Scientist: The surface our binder covers is a run of strands flanked by helices and loops, with hydrophobic side chains among charged ones. It belongs to the sporulation lipoprotein YhcN/YlaJ from Bacillaceae.

The target sequence is: MFKKTLAIILITLLTACTAYEDEQGKAFMLQSSAGKEQAESDRVKEELLKMDEVVSVRGIQHEEDMIMALHIKQKDRFHLKKVRKKAFDSVKALYPNATIHISTDKKIYKELAKAEEAIKTDHLAKSEVKKQLKRIEEHLKE

The starting minibinder, 73 residues long, is: SELEAALEQLLQQSQNLVARLIIIFLIGRLRRRRARQQGGGDPDYDGEEARDPEANANEDEAVRRFIARARAQ

Modelled complex:
Amino acid sequence: MFKKTLAIILITLLTACTAYEDEQGKAFMLQSSAGKEQAESDRVKEELLKMDEVVSVRGIQHEEDMIMALHIKQKDRFHLKKVRKKAFDSVKALYPNATIHISTDKKIYKELAKAEEAIKTDHLAKSEVKKQLKRIEEHLKE
Amino acid sequence: SELEAALEQLLQQSQNLVARLIIIFLIGRLRRRRARQQGGGDPDYDGEEARDPEANANEDEAVRRFIARARAQ
């Protein structure tokens, strides 16, 4: 059921890679998109999924700047500050020079998932992704 | 805010796809934080970080570092 919601957000040509993202549902790995930059963010996603509080993770990276959005179990609502701090410390341990943005905000999670898809699709169909990115930019600025 | 204005200037100059996405997300985070601090915000918003001074300071520092690196490029 929840996989169908994520699929509705996806662009029309989703099958360029393996079914990896659909079966996992916990993280969207960008490494196959030929971005050396995203290798560190993919490794961070794997590390953050080890946290019991974390249901799923979305994330992107450019140079030293990394953005991670965490979907947290409902029962851990009063622990969000501790979860963010634990996540931050875990990432800093792996990549001490990274500038890390950790979010538990649901809207940021949804928009970051769209950004991951845009990055992956840009590898496959650049001209169409550019137009979709403009729409994402307009939506987030509102 | 000063950080939001700086990010908006960077966005106008940036052409790298991932860099633009990071700038857009940082702007969005700061705007939603400000809206929540003023008693508004999206009811789908999960969490309470907008009124946490430590979290806000960490976020501002991270945004400043991003801006400094982008301007050095």
């Amino acid at each position: 059921m929840f996989k169908k919601t994520l699929a509705i957000i996806l662009i029309t040509l989703l099958t360029a890679c393996t079914a990896y993202e659909d079966e996992q549902g916990k993280a969207f790995m960008l490494q196959s998109s030929a971005g050396k930059e995203q290798a560190e963010s993919d490794r961070v996603k794997e590390e953050l999924l080890k946290m019991d509080e974390v249901v799923s993770v979305r994330g992107i990276q450019h140079e030293e700047d990394m953005i991670m959005a965490l979907h947290i179990k409902q029962k851990d609502r009063f622990h969000l500050k501790k979860v963010r701090k634990k996540a931050f410390d875990s990432v800093k341990a792996l990549y001490p020079n990274a500038t890390i943005h950790i979010s538990t905000d649901k809207k940021i999670y949804k928009e970051l998932a769209k950004a991951e898809e845009a990055i992956k699709t840009d590898h496959l169909a650049k001209s169409e992704v550019k137009k979709q990115l403009k729409r994402i930019e307009e939506h987030l600025k509102e | 805010s000063e950080l939001e204005a700086a990010l908006e200037q960077l966005l106008q100059q940036s052409q790298n796809l991932v860099a633009r996405l990071i700038i857009i997300f940082l702007i969005g985070r700061l705007r939603r934080r400000r809206a929540r601090q003023q008693g508004g915000g999206d009811p789908d918003y999960d969490g309470e970080e907008a009124r946490d001074p430590e979290a806000n300071a960490n976020e501002d520092e991270a945004v400043r570092r991003f801006i400094a690196r982008a301007r050095a490029q």

Colleague: Every structure and every effect on binding we discuss is computed rather than measured.

Scientist: Binder Arg69, in helix 3, forms a salt bridge with target Glu64. Compared with the start, does R69N improve predicted binding?

Colleague: No, predicted binding declines, so the start remains the running best. Losing the charge pair may contribute, but the candidate's placement is too uncertain to tell.

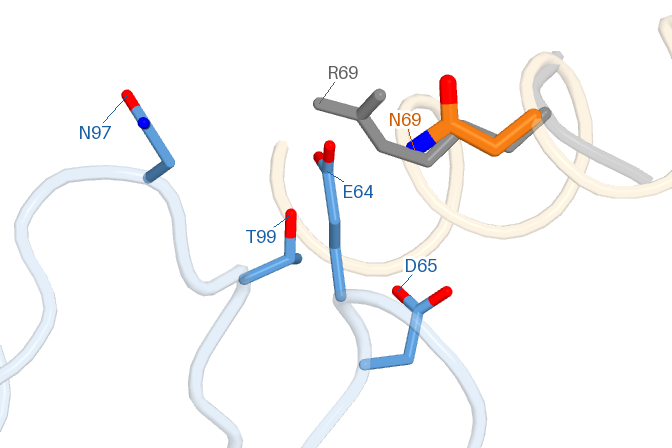
R69N is overlaid on the earlier pose, with the old side chain gray, the new one orange and target Glu64, Asp65, Asn97 and Thr99 blue. In every panel, a dashed line is a polar contact in that particular model; a bond that most other predictions lack is treated as absent in the text.

Scientist: Binder Ala19, in helix 2, rests on target His62, while Ala62, in helix 3, just grazes the target's strands. Does A19L+A62F bring stronger predicted binding?

Colleague: Yes, far stronger in the prediction, and this becomes the running best. Leu19 still meets target His62, while Phe62 spreads over target Asp65, Met66, Ile67, Thr99, Ile100 and His101. The ring plausibly fills space alanine left empty, though this pair cannot apportion credit.

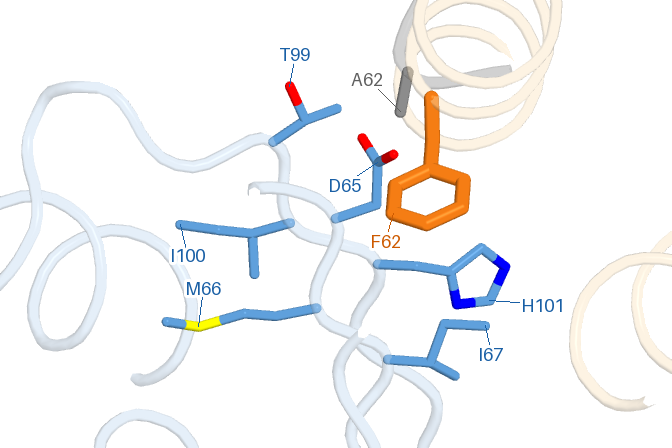
A62F is shown with target Asp65 to Ile67 and Thr99 to His101.

Scientist: Binder Ile22 touches target Ile60, His62 and Ile67; binder Phe25 meets target Ile67, Ile108 and Leu112; and binder loop residue Asp52 pairs with target Lys81 and Arg84. True or false: I22L+F25W+D52Q boosts predicted affinity.

Colleague: False; predicted affinity falls sharply, and no reliable pose emerges. Altered packing or the lost charge could be responsible.

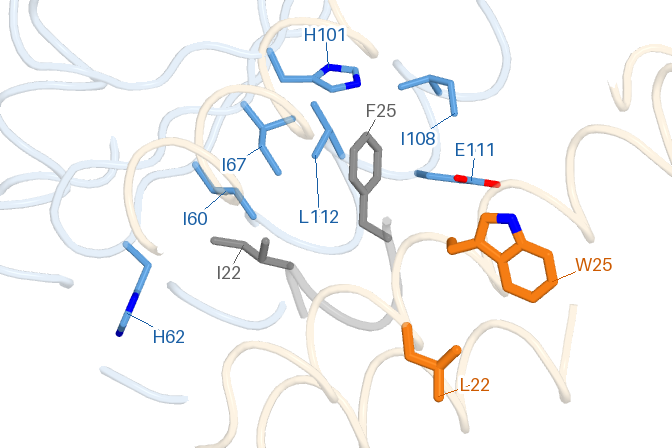
F25W and I22L are overlaid on the earlier pose near target Ile60, His62, Ile67, Ile108 and Leu112.

Scientist: Binder Glu59, in helix 3, touches and hydrogen-bonds to target His101. Is E59F predicted to be a stronger binder than the running best?

Colleague: Yes, stronger in the model, and it is carried forward. Phe59 lies against target His101, which gains a hydrogen bond from binder Arg29. An aromatic neighbor may suit the histidine ring while arginine supplies its polar partner.

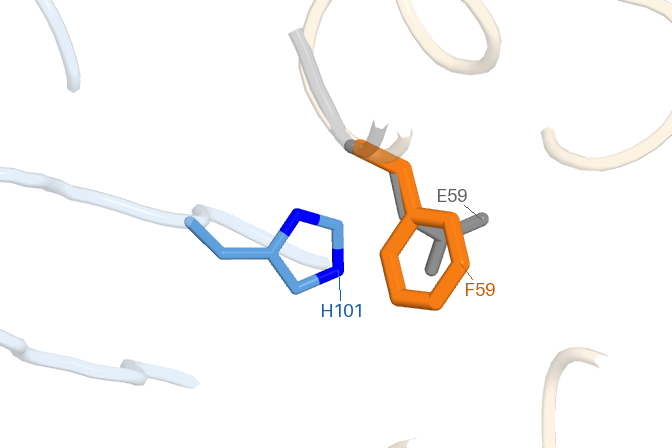
E59F is shown with target His101.

Scientist: Binder Ile22 sits on the strands, Tyr45 on target Asp105 and Lys107, and Phe59 on target His101. Does I22T+Y45N+F59Q make a better binder in the model?

Colleague: No, the model ranks it far worse. Thr22 hardly reaches the strands and Asn45 has no lasting contact, though Gln59 still meets target His101. The combined loss of nonpolar surface is a likely cause.

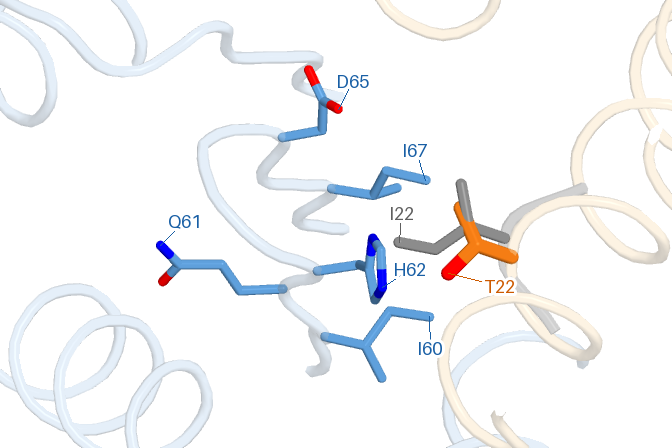
I22T is shown with target Ile60, His62 and Ile67.

Scientist: In binder helix 2, Val18 touches target His62 and Ile119, Leu19 touches target His62, and Phe25 meets target Ile67, His101, Ile108 and Leu112. Is V18S+L19A+F25I expected to bind less or more avidly?

Colleague: More avidly, by prediction, making it the running best. Ser18 hydrogen-bonds to target Gln38, Ala19 keeps its histidine contact, and Ile25 lies against target Glu111 and Leu112. Binder Asn16 also gains a hydrogen bond to target His62. Smaller side chains may let the helix settle differently, but no mutation is isolated.

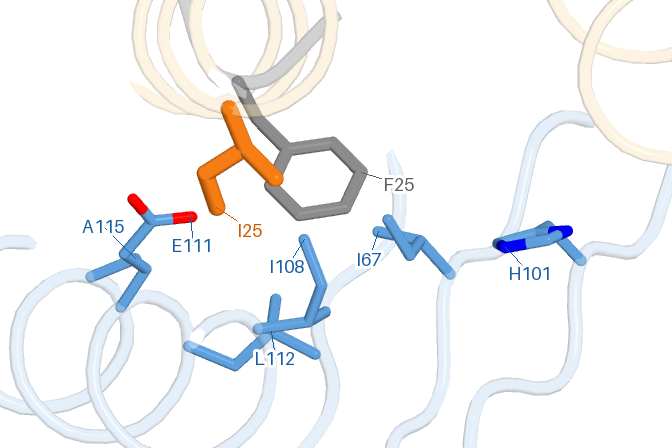
F25I is shown with target Ile67, His101, Ile108, Glu111 and Leu112.

Scientist: Binder Glu54, in helix 3, forms a salt bridge with target Lys81. Does E54A improve predicted binding over the running best?

Colleague: No, predicted binding is on a par, so it is not kept. Ala54 loses the contact, perhaps cheaply because binder Asp52 also pairs with that lysine.

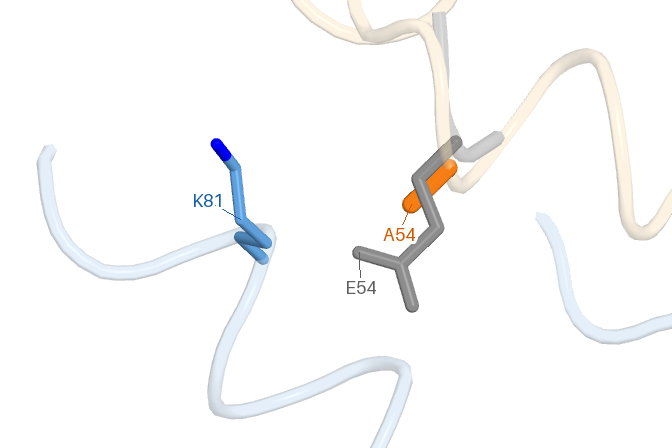
E54A is shown with target Lys81.

Scientist: Binder Ile22 now covers target Ile60, Gln61 and His62. Binder loop residue Glu49 pairs with target Arg84 and hydrogen-bonds to target Ser103, Thr104 and the backbone of Thr104 and Asp105. Does I22N+E49Q strengthen computed binding?

Colleague: No, computed binding weakens. Asn22 contacts target Ile60 and Ile67. Gln49 bonds to the target backbone at Ile102 and Thr104 but loses the salt bridge. That loss, or a polar amide against isoleucines, could explain it.

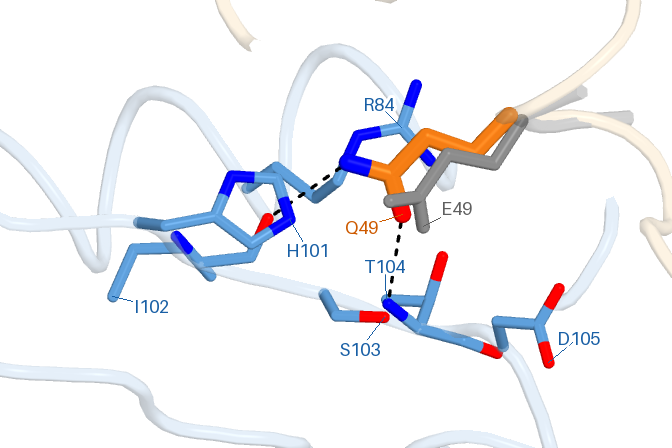
E49Q is shown with target Arg84 and His101 to Asp105.

Scientist: Binder loop residue Asn16 hydrogen-bonds to target His62. True or false: N16Y raises expected affinity.

Colleague: False; expected affinity stays level. Tyr16 leans on that histidine, and binder Ser18 switches its hydrogen bond there from target Gln38, possibly compensating.

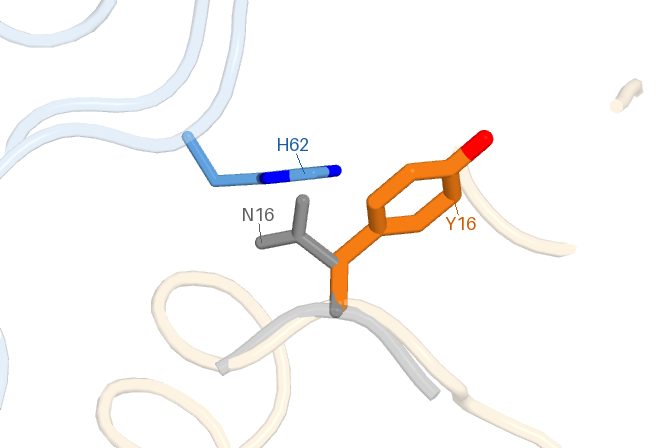
N16Y is shown with target His62.

Scientist: Binder Phe62 covers target Met66, Thr99, Ile100 and His101. Is the F62E candidate modelled as a stronger binder?

Colleague: No, it is modelled as weaker. Glu62 touches target Ile100 and hydrogen-bonds to His101, but loses Met66 and Thr99, while binder Arg29 loses its histidine bond. This single mutation suggests that broad nonpolar coverage matters here.

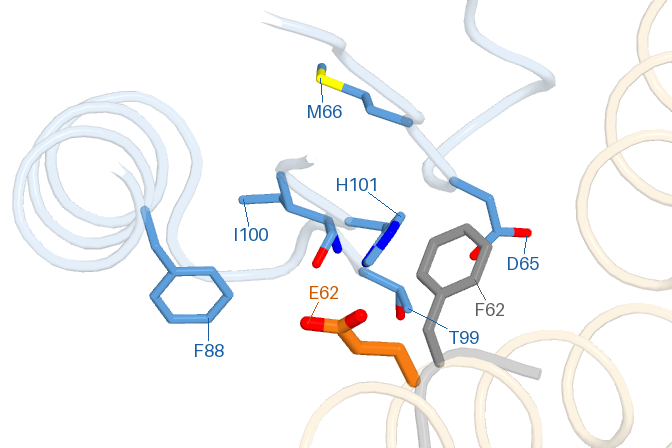
F62E is shown with target Met66, Thr99, Ile100 and His101.

Scientist: Binder Arg69 now pairs with target Glu64 and Asp65 and hydrogen-bonds to Thr99. Does R69A make a better binder in the prediction?

Colleague: No, the prediction is about the same. Ala69 only brushes target Asp65, so those polar links appear dispensable here. Lost charge alone therefore seems a poor explanation for R69N, although that was on a different background.

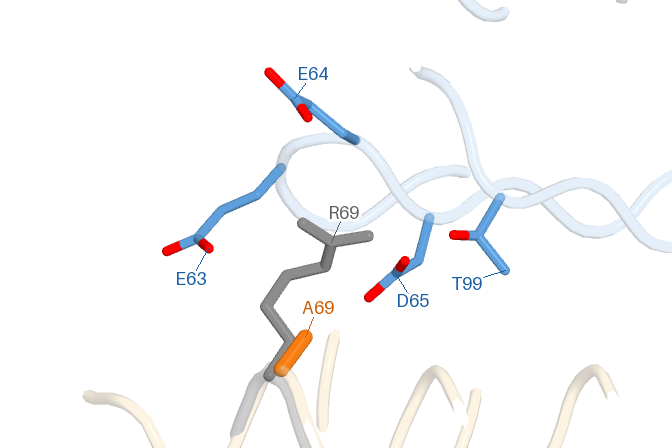
R69A is shown with target Glu63, Glu64, Asp65 and Thr99.

Scientist: Binder Glu49 holds its network around target Arg84, and Arg69 its acidic partners. Is E49M+R69L predicted to bind less or more avidly?

Colleague: Far less avidly, by prediction, with no dependable pose to inspect. Since alanine is tolerated at binder position 69, I suspect the loss of Glu49, without excluding an effect of leucine.

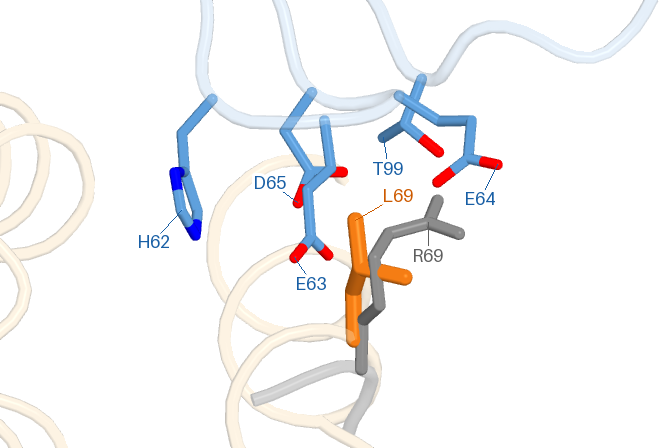
R69L is overlaid on the earlier pose near target Glu64, Asp65 and Thr99.

Scientist: E49K+F62L+R69A changes those same two binder residues plus the ring lying across the target's strands. Does predicted binding improve?

Colleague: No, predicted binding declines steeply, and the binder cannot be placed with confidence. Lys49 would presumably bring a like charge toward target Arg84, while Leu62 offers less surface than phenylalanine.

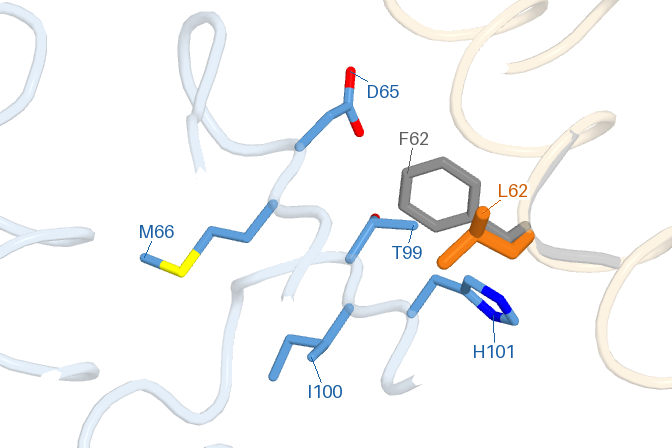
F62L is overlaid on the earlier pose near target Met66, Thr99, Ile100 and His101.

Scientist: With binder Ile22 on target Ile60 to His62, and binder Glu49 beside target Arg84, does I22M+E49T bring stronger modelled binding?

Colleague: No, modelled binding weakens. Met22 reaches target Ile60, Gln61 and Asp65, but Thr49 holds nothing steadily, and binder Asp46 sits near the like-charged target Asp105. The lost polar network may be the main cost.

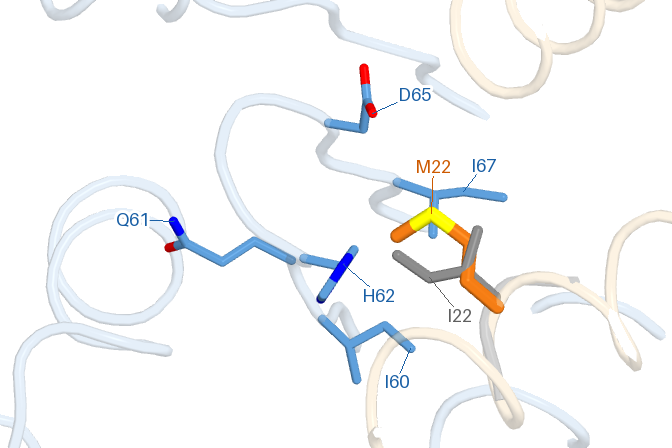
I22M is shown with target Ile60, Gln61, His62 and Asp65.

Scientist: Binder Arg29, in helix 2, hydrogen-bonds to target His101 and rests against Ile108. True or false: R29Y boosts computed affinity.

Colleague: False; computed affinity stays level. Tyr29 keeps the isoleucine contact, and a new hydrogen bond from binder Tyr45 to target Asp105 may offset the one lost.

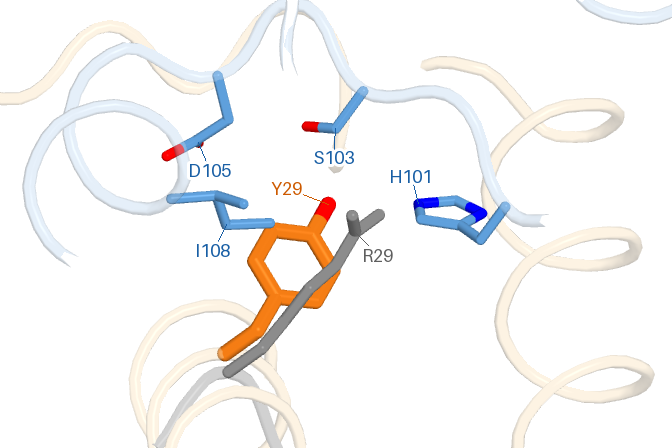
R29Y is shown with target His101, Ser103, Asp105 and Ile108.

Scientist: Binder Leu17 touches target Ile119 and Asp122, Ala19 meets target His62, and Glu49 bridges to target Arg84. Is L17H+A19T+E49W a stronger binder in the model?

Colleague: No, far weaker in the model. His17 meets target Ala118 and Asp122, Thr19 hydrogen-bonds to target His62, and Trp49 finds no stable partner. Binder Glu48 also nears target Asp105, another acid. Disruption of the acidic loop is again plausible, though the other mutations may contribute.

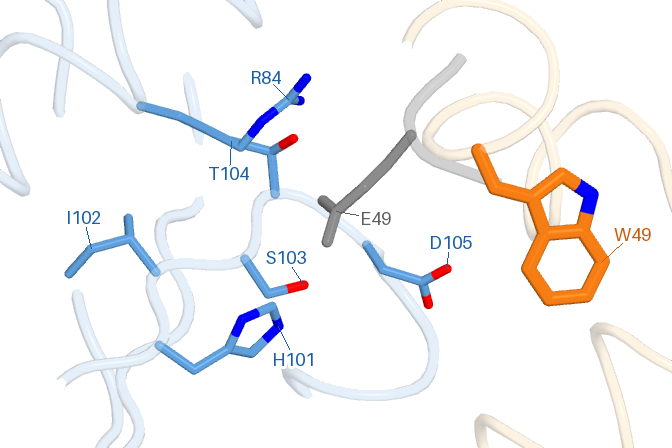
E49W is shown with target Arg84 and His101 to Asp105.

Scientist: Binder Ile25 lies against target Glu111 and Leu112. Does I25V make a better binder by prediction?

Colleague: No, it is predicted to be no different. Val25 only skims the target, while binder Leu21 gains contact with target Ala118, perhaps making up for it.

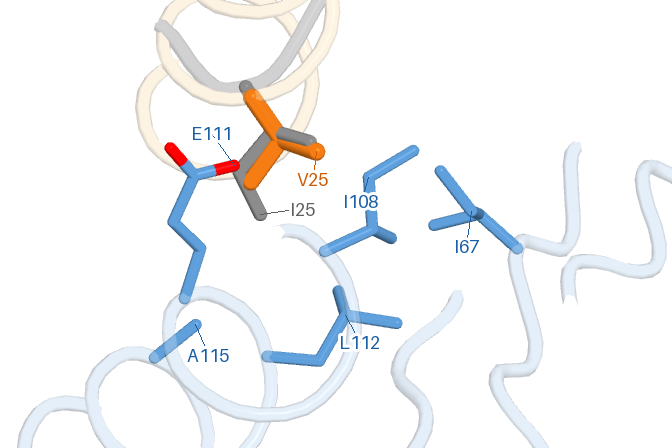
I25V is shown with target Ile67, Ile108, Glu111 and Leu112.

Scientist: Binder Ile25 faces that same target helix, and Arg69 pairs with target Glu64 and Asp65. Is I25D+R69K expected to bind less or more avidly?

Colleague: About equally avidly, by prediction. Asp25 touches target Ile67, and Lys69 keeps the links to target Asp65 and Thr99. Binder Arg32 loses its salt bridge to target Glu111, while binder Leu21, Ile22 and Tyr45 gain contacts. The contacts do not clearly explain why an acid is tolerated here.

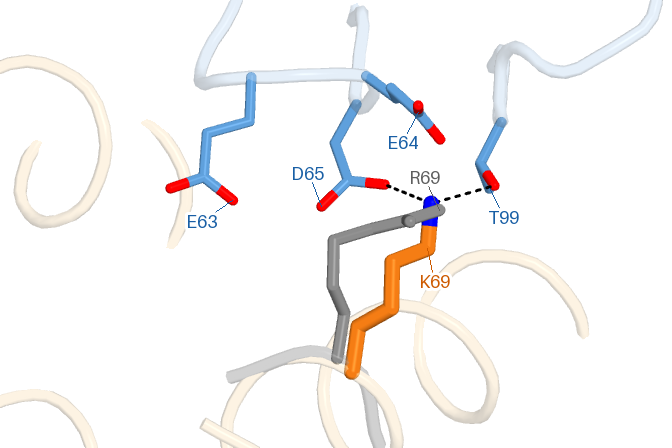
R69K is shown with target Glu63, Glu64, Asp65 and Thr99.

Scientist: In the binder's loop, Tyr45 grazes target Asp105, and Asp52 pairs with target Lys81 and Arg84. Does Y45N+D52W improve predicted binding?

Colleague: No, predicted binding declines. Asn45 hydrogen-bonds to target Lys107, but Trp52 makes no lasting contact, and binder Glu48 loses its salt bridge to target Arg84. Poorer charge matching is the likely cost.

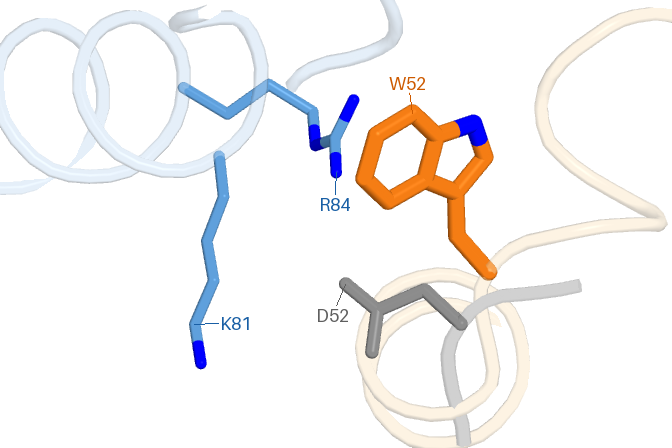
D52W is shown with target Lys81 and Arg84.

Scientist: Which candidate ranks best overall?

Colleague: The one carrying V18S+F25I+E59F+A62F, with position 19 back at alanine. Its predicted binding is far better than the start's, and its interface is modelled with confidence.

Its sequence is: SELEAALEQLLQQSQNLSARLIIIILIGRLRRRRARQQGGGDPDYDGEEARDPEANANFDEFVRRFIARARAQ

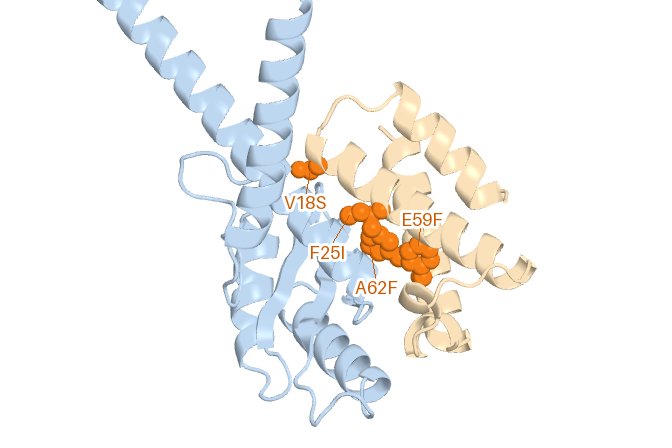
The whole final complex shows the target pale blue, the binder pale orange and the side chains that differ from the start as orange spheres.

Scientist: What does this target want from a binder?

Colleague: The predictions favor phenylalanine at binder positions 59 and 62, against target His101 and the neighboring strand surface, and single mutations support both. They also favor an acidic loop, with Glu49 and Asp52 facing the target's basic Lys81 and Arg84 patch, and isoleucine at binder position 22 on the strands. Every candidate replacing one of those three ranks lower, though always with other mutations present.

Smaller side chains at binder positions 18, 19 and 25 are favored as a group. Positions 16, 25, 29 and 54 tolerate some change, and 69 accepts alanine or lysine. The predictions argue against putting an acid at 59 or 62, or trading the loop's acids at 49 and 52 for neutral, bulky or positive side chains.